Nanobody mutations against a Giesbergeria PAP2 superfamily protein

The target is a PAP2 superfamily protein from Giesbergeria: MASHHRILAAATVAFTALSASALAQAGCITTGFTPTLPAPPADDWADAQRLKLMQELRTPERVAAIRAEEYDPTPKFWAAAGLQAKDHPELERQITVAQKEAEKITLILKDFYARKRPNTADSSLSTVVSVPWHASYPSGHATQSMLTAFVLGAAVPSAAPALKHLAIDVAHGREIAGLHYASDTQAGFELARQIWDALDAACKPKALPKYHIAEFERDALPQIFQP

The starting binder is a 116-residue nanobody: QVQLQESGGGLVQPGGSLRLSCAASGDISAVQAQGWYRQSPGKQRELVATIGRRGGTDHVYSVKGRFTISRENAKNAWYLQMNSLKPEDTGVYYCHAGISIWVRSWGQGTQVTVSS

Predicted starting complex, target first:
């Protein structure tokens, strides 16, 4: 009779499986990942000189584009990939996860280095958008935009070059806007690469089937050749 | 969801002082930094001052030496002491809670008017 109490442990297996499922929700970044970035330059002078030259790129059209990218440029990346987020909920989730991992790491680094924004360090540098609350180094737009380009580029390899160019353009827009030094941008791109390499393969998308859209249009054409 | 309420705005003569207060409530555990922005007529909302998670402060150049941000974590409150006020400081002042790189929370704003 006492040995029948051990069979009740089989019902506990379902609860154990639920506990194991909760443990499987661990983060997407390799355990022990530590970014290997250079410290920001000890002296801002060279970066500031370059930034003064970048201010000459403030055409009305460029400034308007920069303002449109101020908060979240992700919709531009979906468009550059030729996709709509509503049609790809798993890919959207994978982008969100990657962006959240990048955000955590980037904000820690910003708080640690505490690099002052260009316009707080040099009164001759102006801005054309509002200055964010977080520190200058590394650039958050550079990190998150390049990482978003990597995720979407994995899903749509034919769009990867255009996505990378868009990420570079978004990041350089922040320099033109007076918010970031070039060294902030370069560190952001390198951080994005390191984060991408550290993402678990399960958190990265597989390439989407390349023939989906063309086959829908091709199927519509046979109606002309049928009775 | 973080709710923010500003107080302490008003009309003051050039050279005068004001102290703005921000009270935070709701899901305050998501807040990583506290700050103040302002919006002058016809201009975009601009950062005035911020306190980071580790207590470091930063102030925009035009207010350095005149404005001081501080906070009282036990009360979920932060403040902007504004001294030596100038007419160009006129605007609506918003307290701000930094949540993420993209996500922020704002108060409704308090008017500061500096005029003779």
């Amino acid at each position: 009779m006492a040995s029948h109490h051990r069979i009740l442990a089989a019902a506990t297996v379902a609860f154990t499986a639920l506990s194991a499922s909760a443990l499987a929700q661990a983060g997407c970044i390799t355990t022990g990942f530590t970014p290997t970035l250079p410290a920001p330059p000890a002296d801002d002078w060279a970066d500031a000189q370059r930034l003064k030259l970048m201010q000459e790129l403030r055409t009305p059209e460029r400034v308007a584009a920069i303002r449109a990218e101020e908060y979240d440029p992700t919709p531009k990346f979906w468009a550059a990939a030729g996709l709509q987020a509503k049609d790809h909920p798993e890919l959207e989730r994978q982008i969100t996860v990657a962006q959240k991992e990048a955000e955590k790491i980037t904000l820690i680094l910003k708080d640690f280095y505490a690099r002052k924004r260009p316009n707080t360090a040099d009164s001759s540098l102006s801005t054309v958008v509002s200055v964010p609350w977080h520190a200058s180094y590394p650039s958050g737009h550079a990190t998150q935009s390049m990482l978003t380009a990597f995720v979407l580029g994995a899903a749509v390899p034919s769009a990867a070059p255009a996505l990378k160019h868009l990420a570079i353009d978004v990041a350089h827009g922040r320099e033109i806007a007076g918010l970031h030094y070039a060294s902030d941008t370069q560190a952001g791109f390198e951080l994005a690469r390191q984060i991408w390499d550290a993402l678990d393969a399960a958190c990265k998308p597989k390439a989407l089937p390349k023939y989906h859209i063309a086959e829908f249009e091709r199927d519509a054409l046979p109606q002309i050749f049928q009775p | 969801q973080v709710q923010l309420q500003e107080s302490g705005g008003g009309l003051v003569q050039p050279g005068g002082s004001l102290r703005l207060s921000c009270a935070a409530s709701g899901d305050i555990s998501a807040v990583q930094a506290q700050g103040w922005y302002r919006q002058s007529p016809g201009k975009q909302r601009e950062l005035v001052a911020t306190i980071g998670r580790r207590g470091g402060t930063d102030h925009v150049y035009s207010v350095k030496g005149r404005f001081t941000i501080s906070r009282e974590n036990a009360k979920n409150a932060w403040y902007l002491q504004m001294n030596s006020l100038k007419p160009e400081d006129t605007g609506v002042y918003y307290c701000h809670a930094g949540i993420s790189i993209w996500v922020r929370s704002w108060g409704q704003g308090t008017q500061v008017t500096v005029s003779s």

The site combines a target loop spanning Val131 to Ala135 with helical residues including Glu103, Leu107 and Asp111. Initially, nanobody Gln32, Ala33 and His96 lie against target Trp133, CDR2 forms salt bridges to Asp111 and Lys116, and CDR3 reaches Glu103 and Tyr71. Numbering runs sequentially along each chain, not by an antibody scheme, and mutations are always in the nanobody. All structures and binding changes here are a model's predictions, not measurements.

1. Asp58→Gly in CDR2 gives a predicted loss. The aspartate forms a salt bridge with target Lys116, whereas the glycine variant has no reliable pose. Losing the charge pair or loosening the backbone could each contribute. The starting sequence remains the working design.

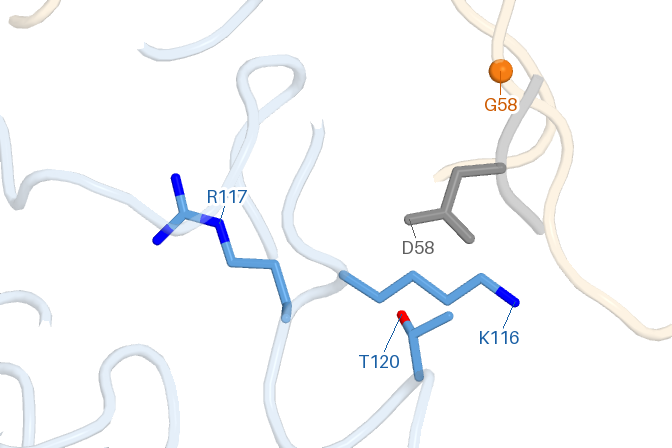
Asp58→Gly near Lys116, Arg117 and Thr120, with the old side chain gray, the new one orange and target residues blue. Only one of the repeated predictions is pictured each time, with dashes for its possible hydrogen bonds; only those that persist from model to model count as bonds in the text.

2. Gly52→Leu in CDR2 and Ile101→Leu in CDR3 together bring a large predicted gain. Gly52 has no consistent contact, but leucine rests against target Asp111, Ala114 and Trp133, plausibly filling vacant space. Leu101 keeps the backbone hydrogen bond to target Glu103 and trades Thr106 for Lys110. Nanobody Arg53 and Arg54 gain backbone hydrogen bonds to Asp111, although the Arg54 salt bridge disappears. Neither mutation can be credited alone, and both enter the working design.

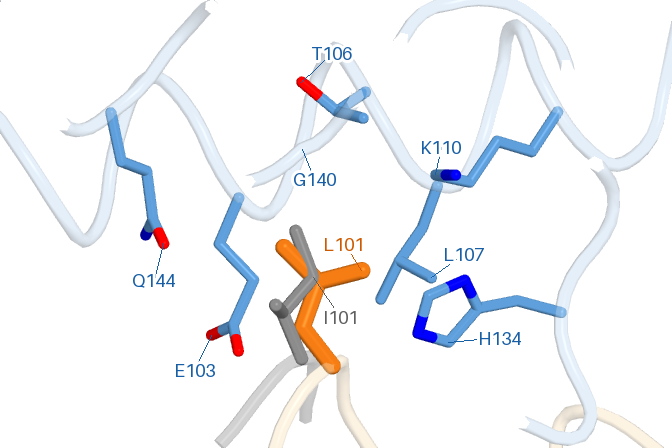
Ile101→Leu among target residues including Glu103, Leu107, Lys110 and His134.

3. With Gly56→Glu in CDR2 and Gly98→Ser and Arg104→Trp in CDR3, the variant underperforms by a wide margin in silico. Gly56 originally grazes target Ala114, and the other two graze Trp133. No dependable pose emerges afterward, so crowding at the former glycines is only a possibility. All three are discarded.

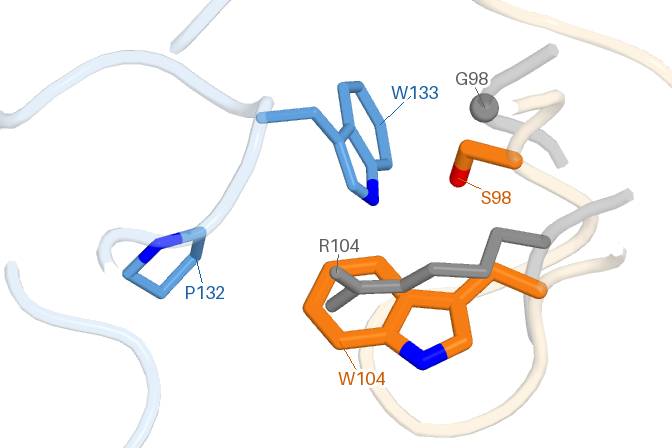
Arg104→Trp and Gly98→Ser beside target Pro132 and Trp133.

4. Ala33→Gly in CDR1 outperforms the working design in silico. Removing the methyl group leaves only a faint contact with target Trp133, while nanobody Tyr61 gains contact with Ala121 and Leu101 adds a backbone hydrogen bond to His134. The extra room may let the surfaces settle together more closely. Gly33 is retained.

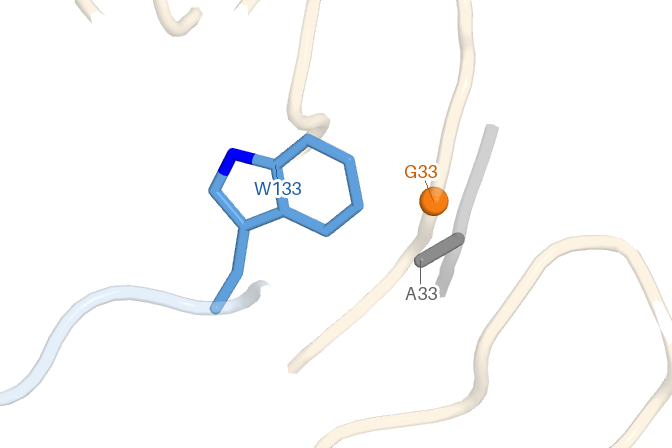
Ala33→Gly next to target Trp133.

5. Thr50→Val and Asp58→Ser in CDR2, combined with Leu101→Phe, yield a predicted gain. Val50 still lies against target Trp133 but cannot make threonine's hydrogen bond to its backbone. Ser58 gives up the aspartate's hydrogen bonds to Arg117 and Thr120, and only brushes Lys116 and Thr120. Phe101 loses the bond to His134 but extends its packing to Thr106, Gly140 and Gln144, and nanobody Tyr61 gains a backbone bond with Asn119. The ring's wider reach may outweigh the lost polar contacts, though its effect is not isolated. All three are carried forward, so a negative charge at position 58 appears dispensable in this setting.

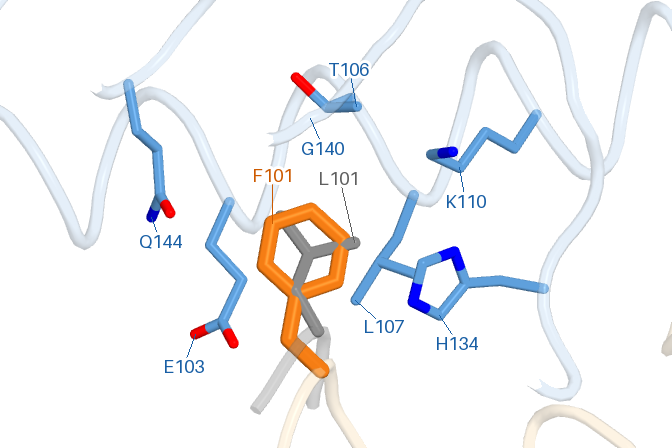
Leu101→Phe with target Glu103, Thr106, Leu107, Lys110, His134, Gly140 and Gln144.

6. Gly33→Pro causes a large predicted loss. Glycine sits just within reach of target Trp133, and the proline variant cannot be placed with confidence. Its ring adds bulk and restricts the backbone, either of which might disturb the fit. The working design keeps glycine.

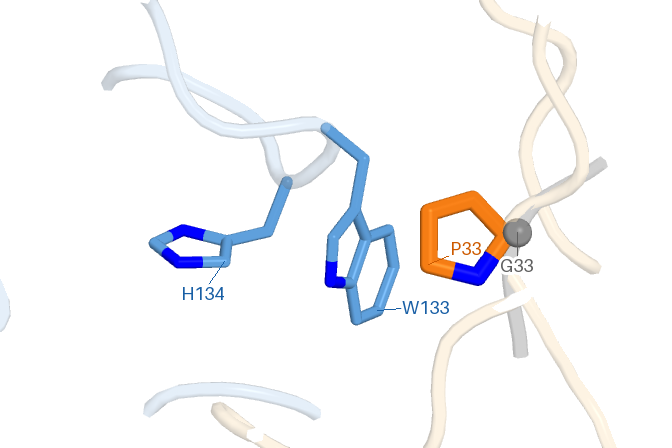
Gly33→Pro near target Trp133 and His134, with the variant laid onto the earlier design's pose.

7. Arg53→Pro in CDR2 and Trp102→His in CDR3 leave predicted binding about the same. Proline has no backbone NH, and it replaces arginine's backbone hydrogen bond to target Asp111 with packing. Histidine loses tryptophan's contact with Glu70 but stays against Tyr71 and hydrogen-bonds to its backbone. These exchanges may roughly balance, and neither is adopted.

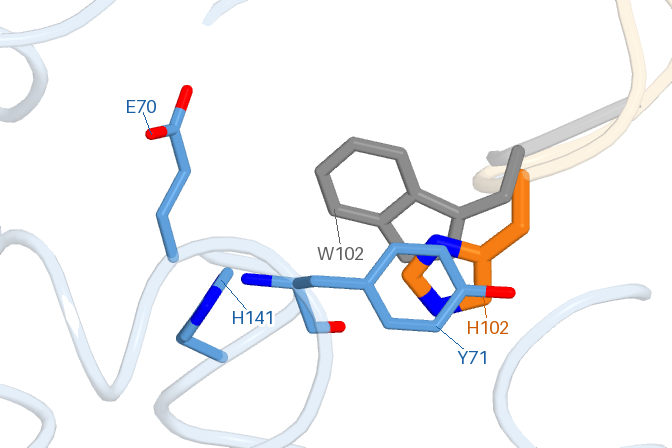
Trp102→His beside target Glu70, Tyr71 and His141.

8. For Gly56→Tyr with Gly98→Gln, the predicted loss is large. Tyr56 finds no stable partner where glycine skims target Ala114. Gln98 presses on Trp133 more than glycine does, but the pose shifts. Nanobody Gln32 picks up Glu103, Leu107 and His134, while Tyr37 loses its bond to the Trp133 backbone, Leu47 leaves Val131 and Leu52 leaves Asp111. Added bulk may push the nanobody off its established contacts, so both glycines stay.

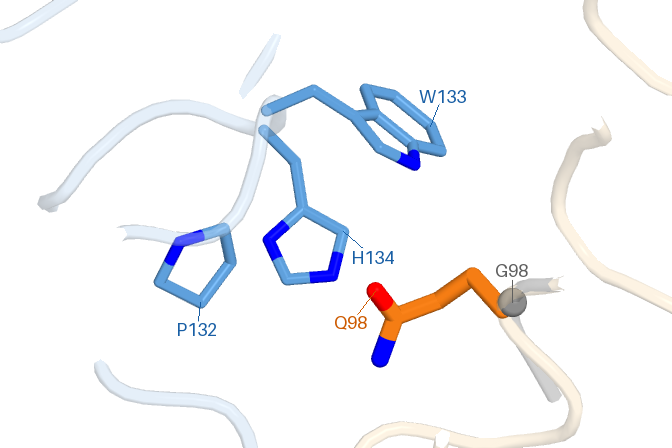
Gly98→Gln near target Pro132, Trp133 and His134, with the old binder laid onto the new pose.

9. Gly33→Leu falls far behind the working design in silico. The light touch on target Trp133 gives way to a complex with no credible pose. Leucine lacks proline's backbone constraint, so size is the simpler shared explanation: glycine fares best, alanine is accommodated, and both larger residues fare poorly. Leucine is rejected.

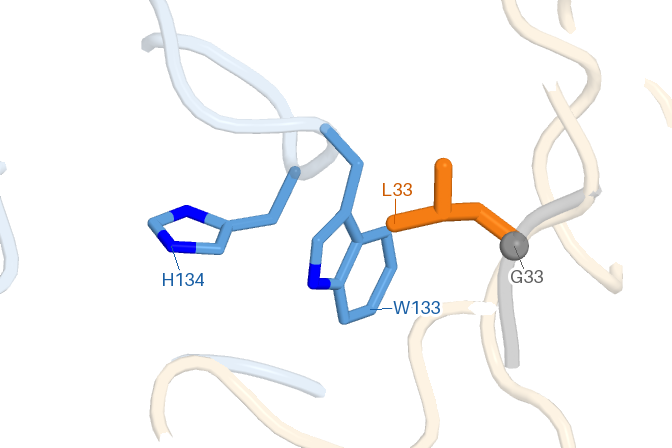
Gly33→Leu near target Trp133 and His134, with the variant laid onto the earlier design's pose.

10. Arg104→Phe makes no appreciable predicted difference. In the working design the arginine lies against target Trp133, whereas phenylalanine holds no lasting contact. That suggests this contact contributes little, and an aromatic residue here does not automatically stack on the tryptophan. Arg104 remains.

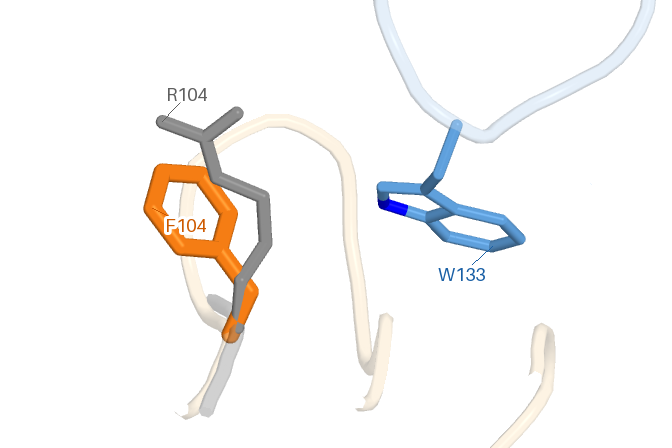
Arg104→Phe alongside target Trp133.

11. Leu52→Asn with Gly98→Glu produces a large predicted loss. Leucine's packing against target Asp111, Ala114 and Trp133 is well defined beforehand, but the variant's pose is uncertain. A polar amide may suit that space poorly, and glutamate adds bulk and charge where glycine just reaches Trp133. Their effects cannot be separated, and both are dropped.

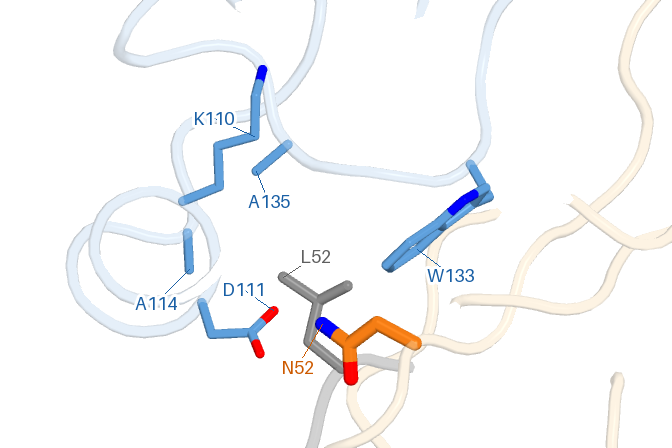
Leu52→Asn among target residues including Asp111, Ala114 and Trp133.

12. The CDR2 pair Arg54→Ile and Ser58→Met underperforms heavily in silico. Ile54 preserves the backbone bond and packing at target Asp111 but loses Phe112. Met58 reaches further than serine, meeting Lys116, His134 and Ala135, while nanobody Tyr61 loses its backbone bond with Asn119 and its contact with Asp122. The longer side chain may displace this framework edge, although isoleucine could also contribute. The working design is unchanged.

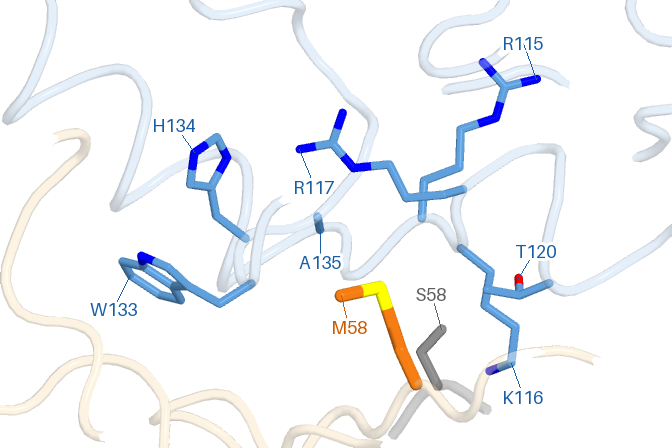
Ser58→Met with target residues including Lys116, Thr120, His134 and Ala135.

13. Arg54→Ser, paired with Ser100→Thr in CDR3, is essentially neutral in silico. Ser54 gives up target Phe112 but adds hydrogen bonds to the side chain and backbone of Asp111. Thr100 keeps the backbone bond to Trp133 and adds contact with Glu103. The new contacts bring no net benefit, and the pair is not kept. Arginine appears replaceable at position 54, which tentatively points to methionine in trial 12.

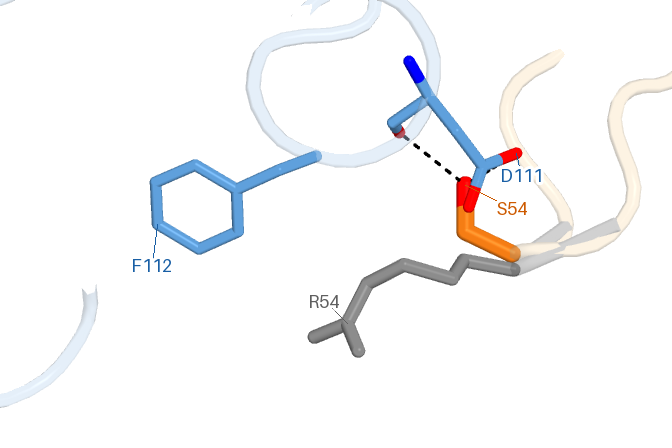
Arg54→Ser beside target Asp111 and Phe112.

14. Trp102→His alone performs on a par with the working design in silico. As in trial 7, contact with target Glu70 is exchanged for a hydrogen bond to the Tyr71 backbone, and packing on Tyr71 persists. Either ring seems adequate here, and tryptophan stays.

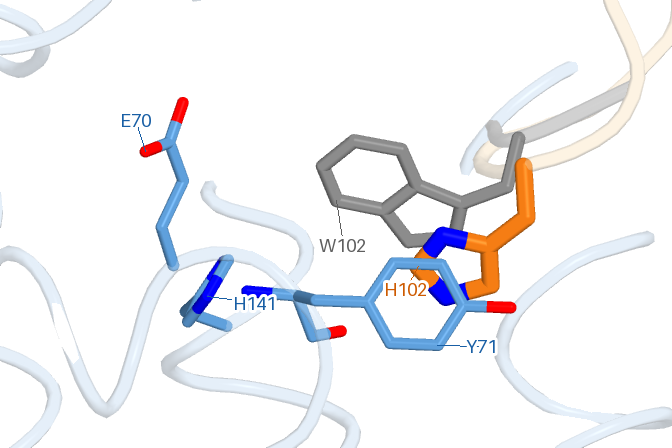
Trp102→His on its own, near target Glu70, Tyr71 and His141.

The best design is the one from trial 5, carrying Ala33→Gly, Thr50→Val, Gly52→Leu, Asp58→Ser and Ile101→Phe relative to the start. It shows a large predicted gain over the starting nanobody and has a confidently modelled interface.

Its sequence is: QVQLQESGGGLVQPGGSLRLSCAASGDISAVQGQGWYRQSPGKQRELVAVILRRGGTSHVYSVKGRFTISRENAKNAWYLQMNSLKPEDTGVYYCHAGISFWVRSWGQGTQVTVSS

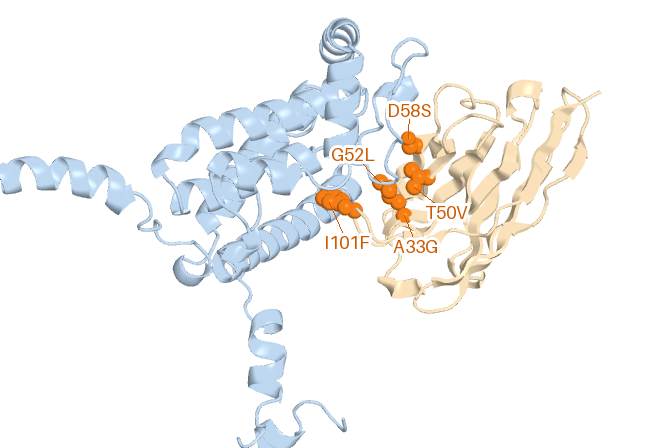
The whole final complex, with the target pale blue, the binder pale orange and side chains that differ from the start as orange spheres.

The predictions favor a binder that encloses target Trp133 without crowding it. Nanobody Gln32, Val50, Leu52 and His96 surround that residue, while Tyr37 and Ser100 hydrogen-bond to it. Hydrophobic side chains appear to suit positions 52 and 101, with leucine spanning target Asp111, Ala114 and Trp133, and phenylalanine lying among Leu107, Lys110 and His134, although both arrived alongside other mutations. Backbone hydrogen bonds to target Glu103, Asp111, Lys116 and Asn119 complete the interface, along with framework packing from Leu47 and Tyr61. Neither starting salt bridge is needed in the best model.

Position 33 favors glycine, and proline or leucine there is best avoided. Serine or aspartate serves at position 58, whereas glycine and possibly methionine are unfavorable. Positions 53, 54, 100, 102 and 104 tolerate some substitutions without a predicted gain. Glycine is the safer choice at 56 and 98, since every variant enlarging either shows a large predicted loss, though neither is tested alone.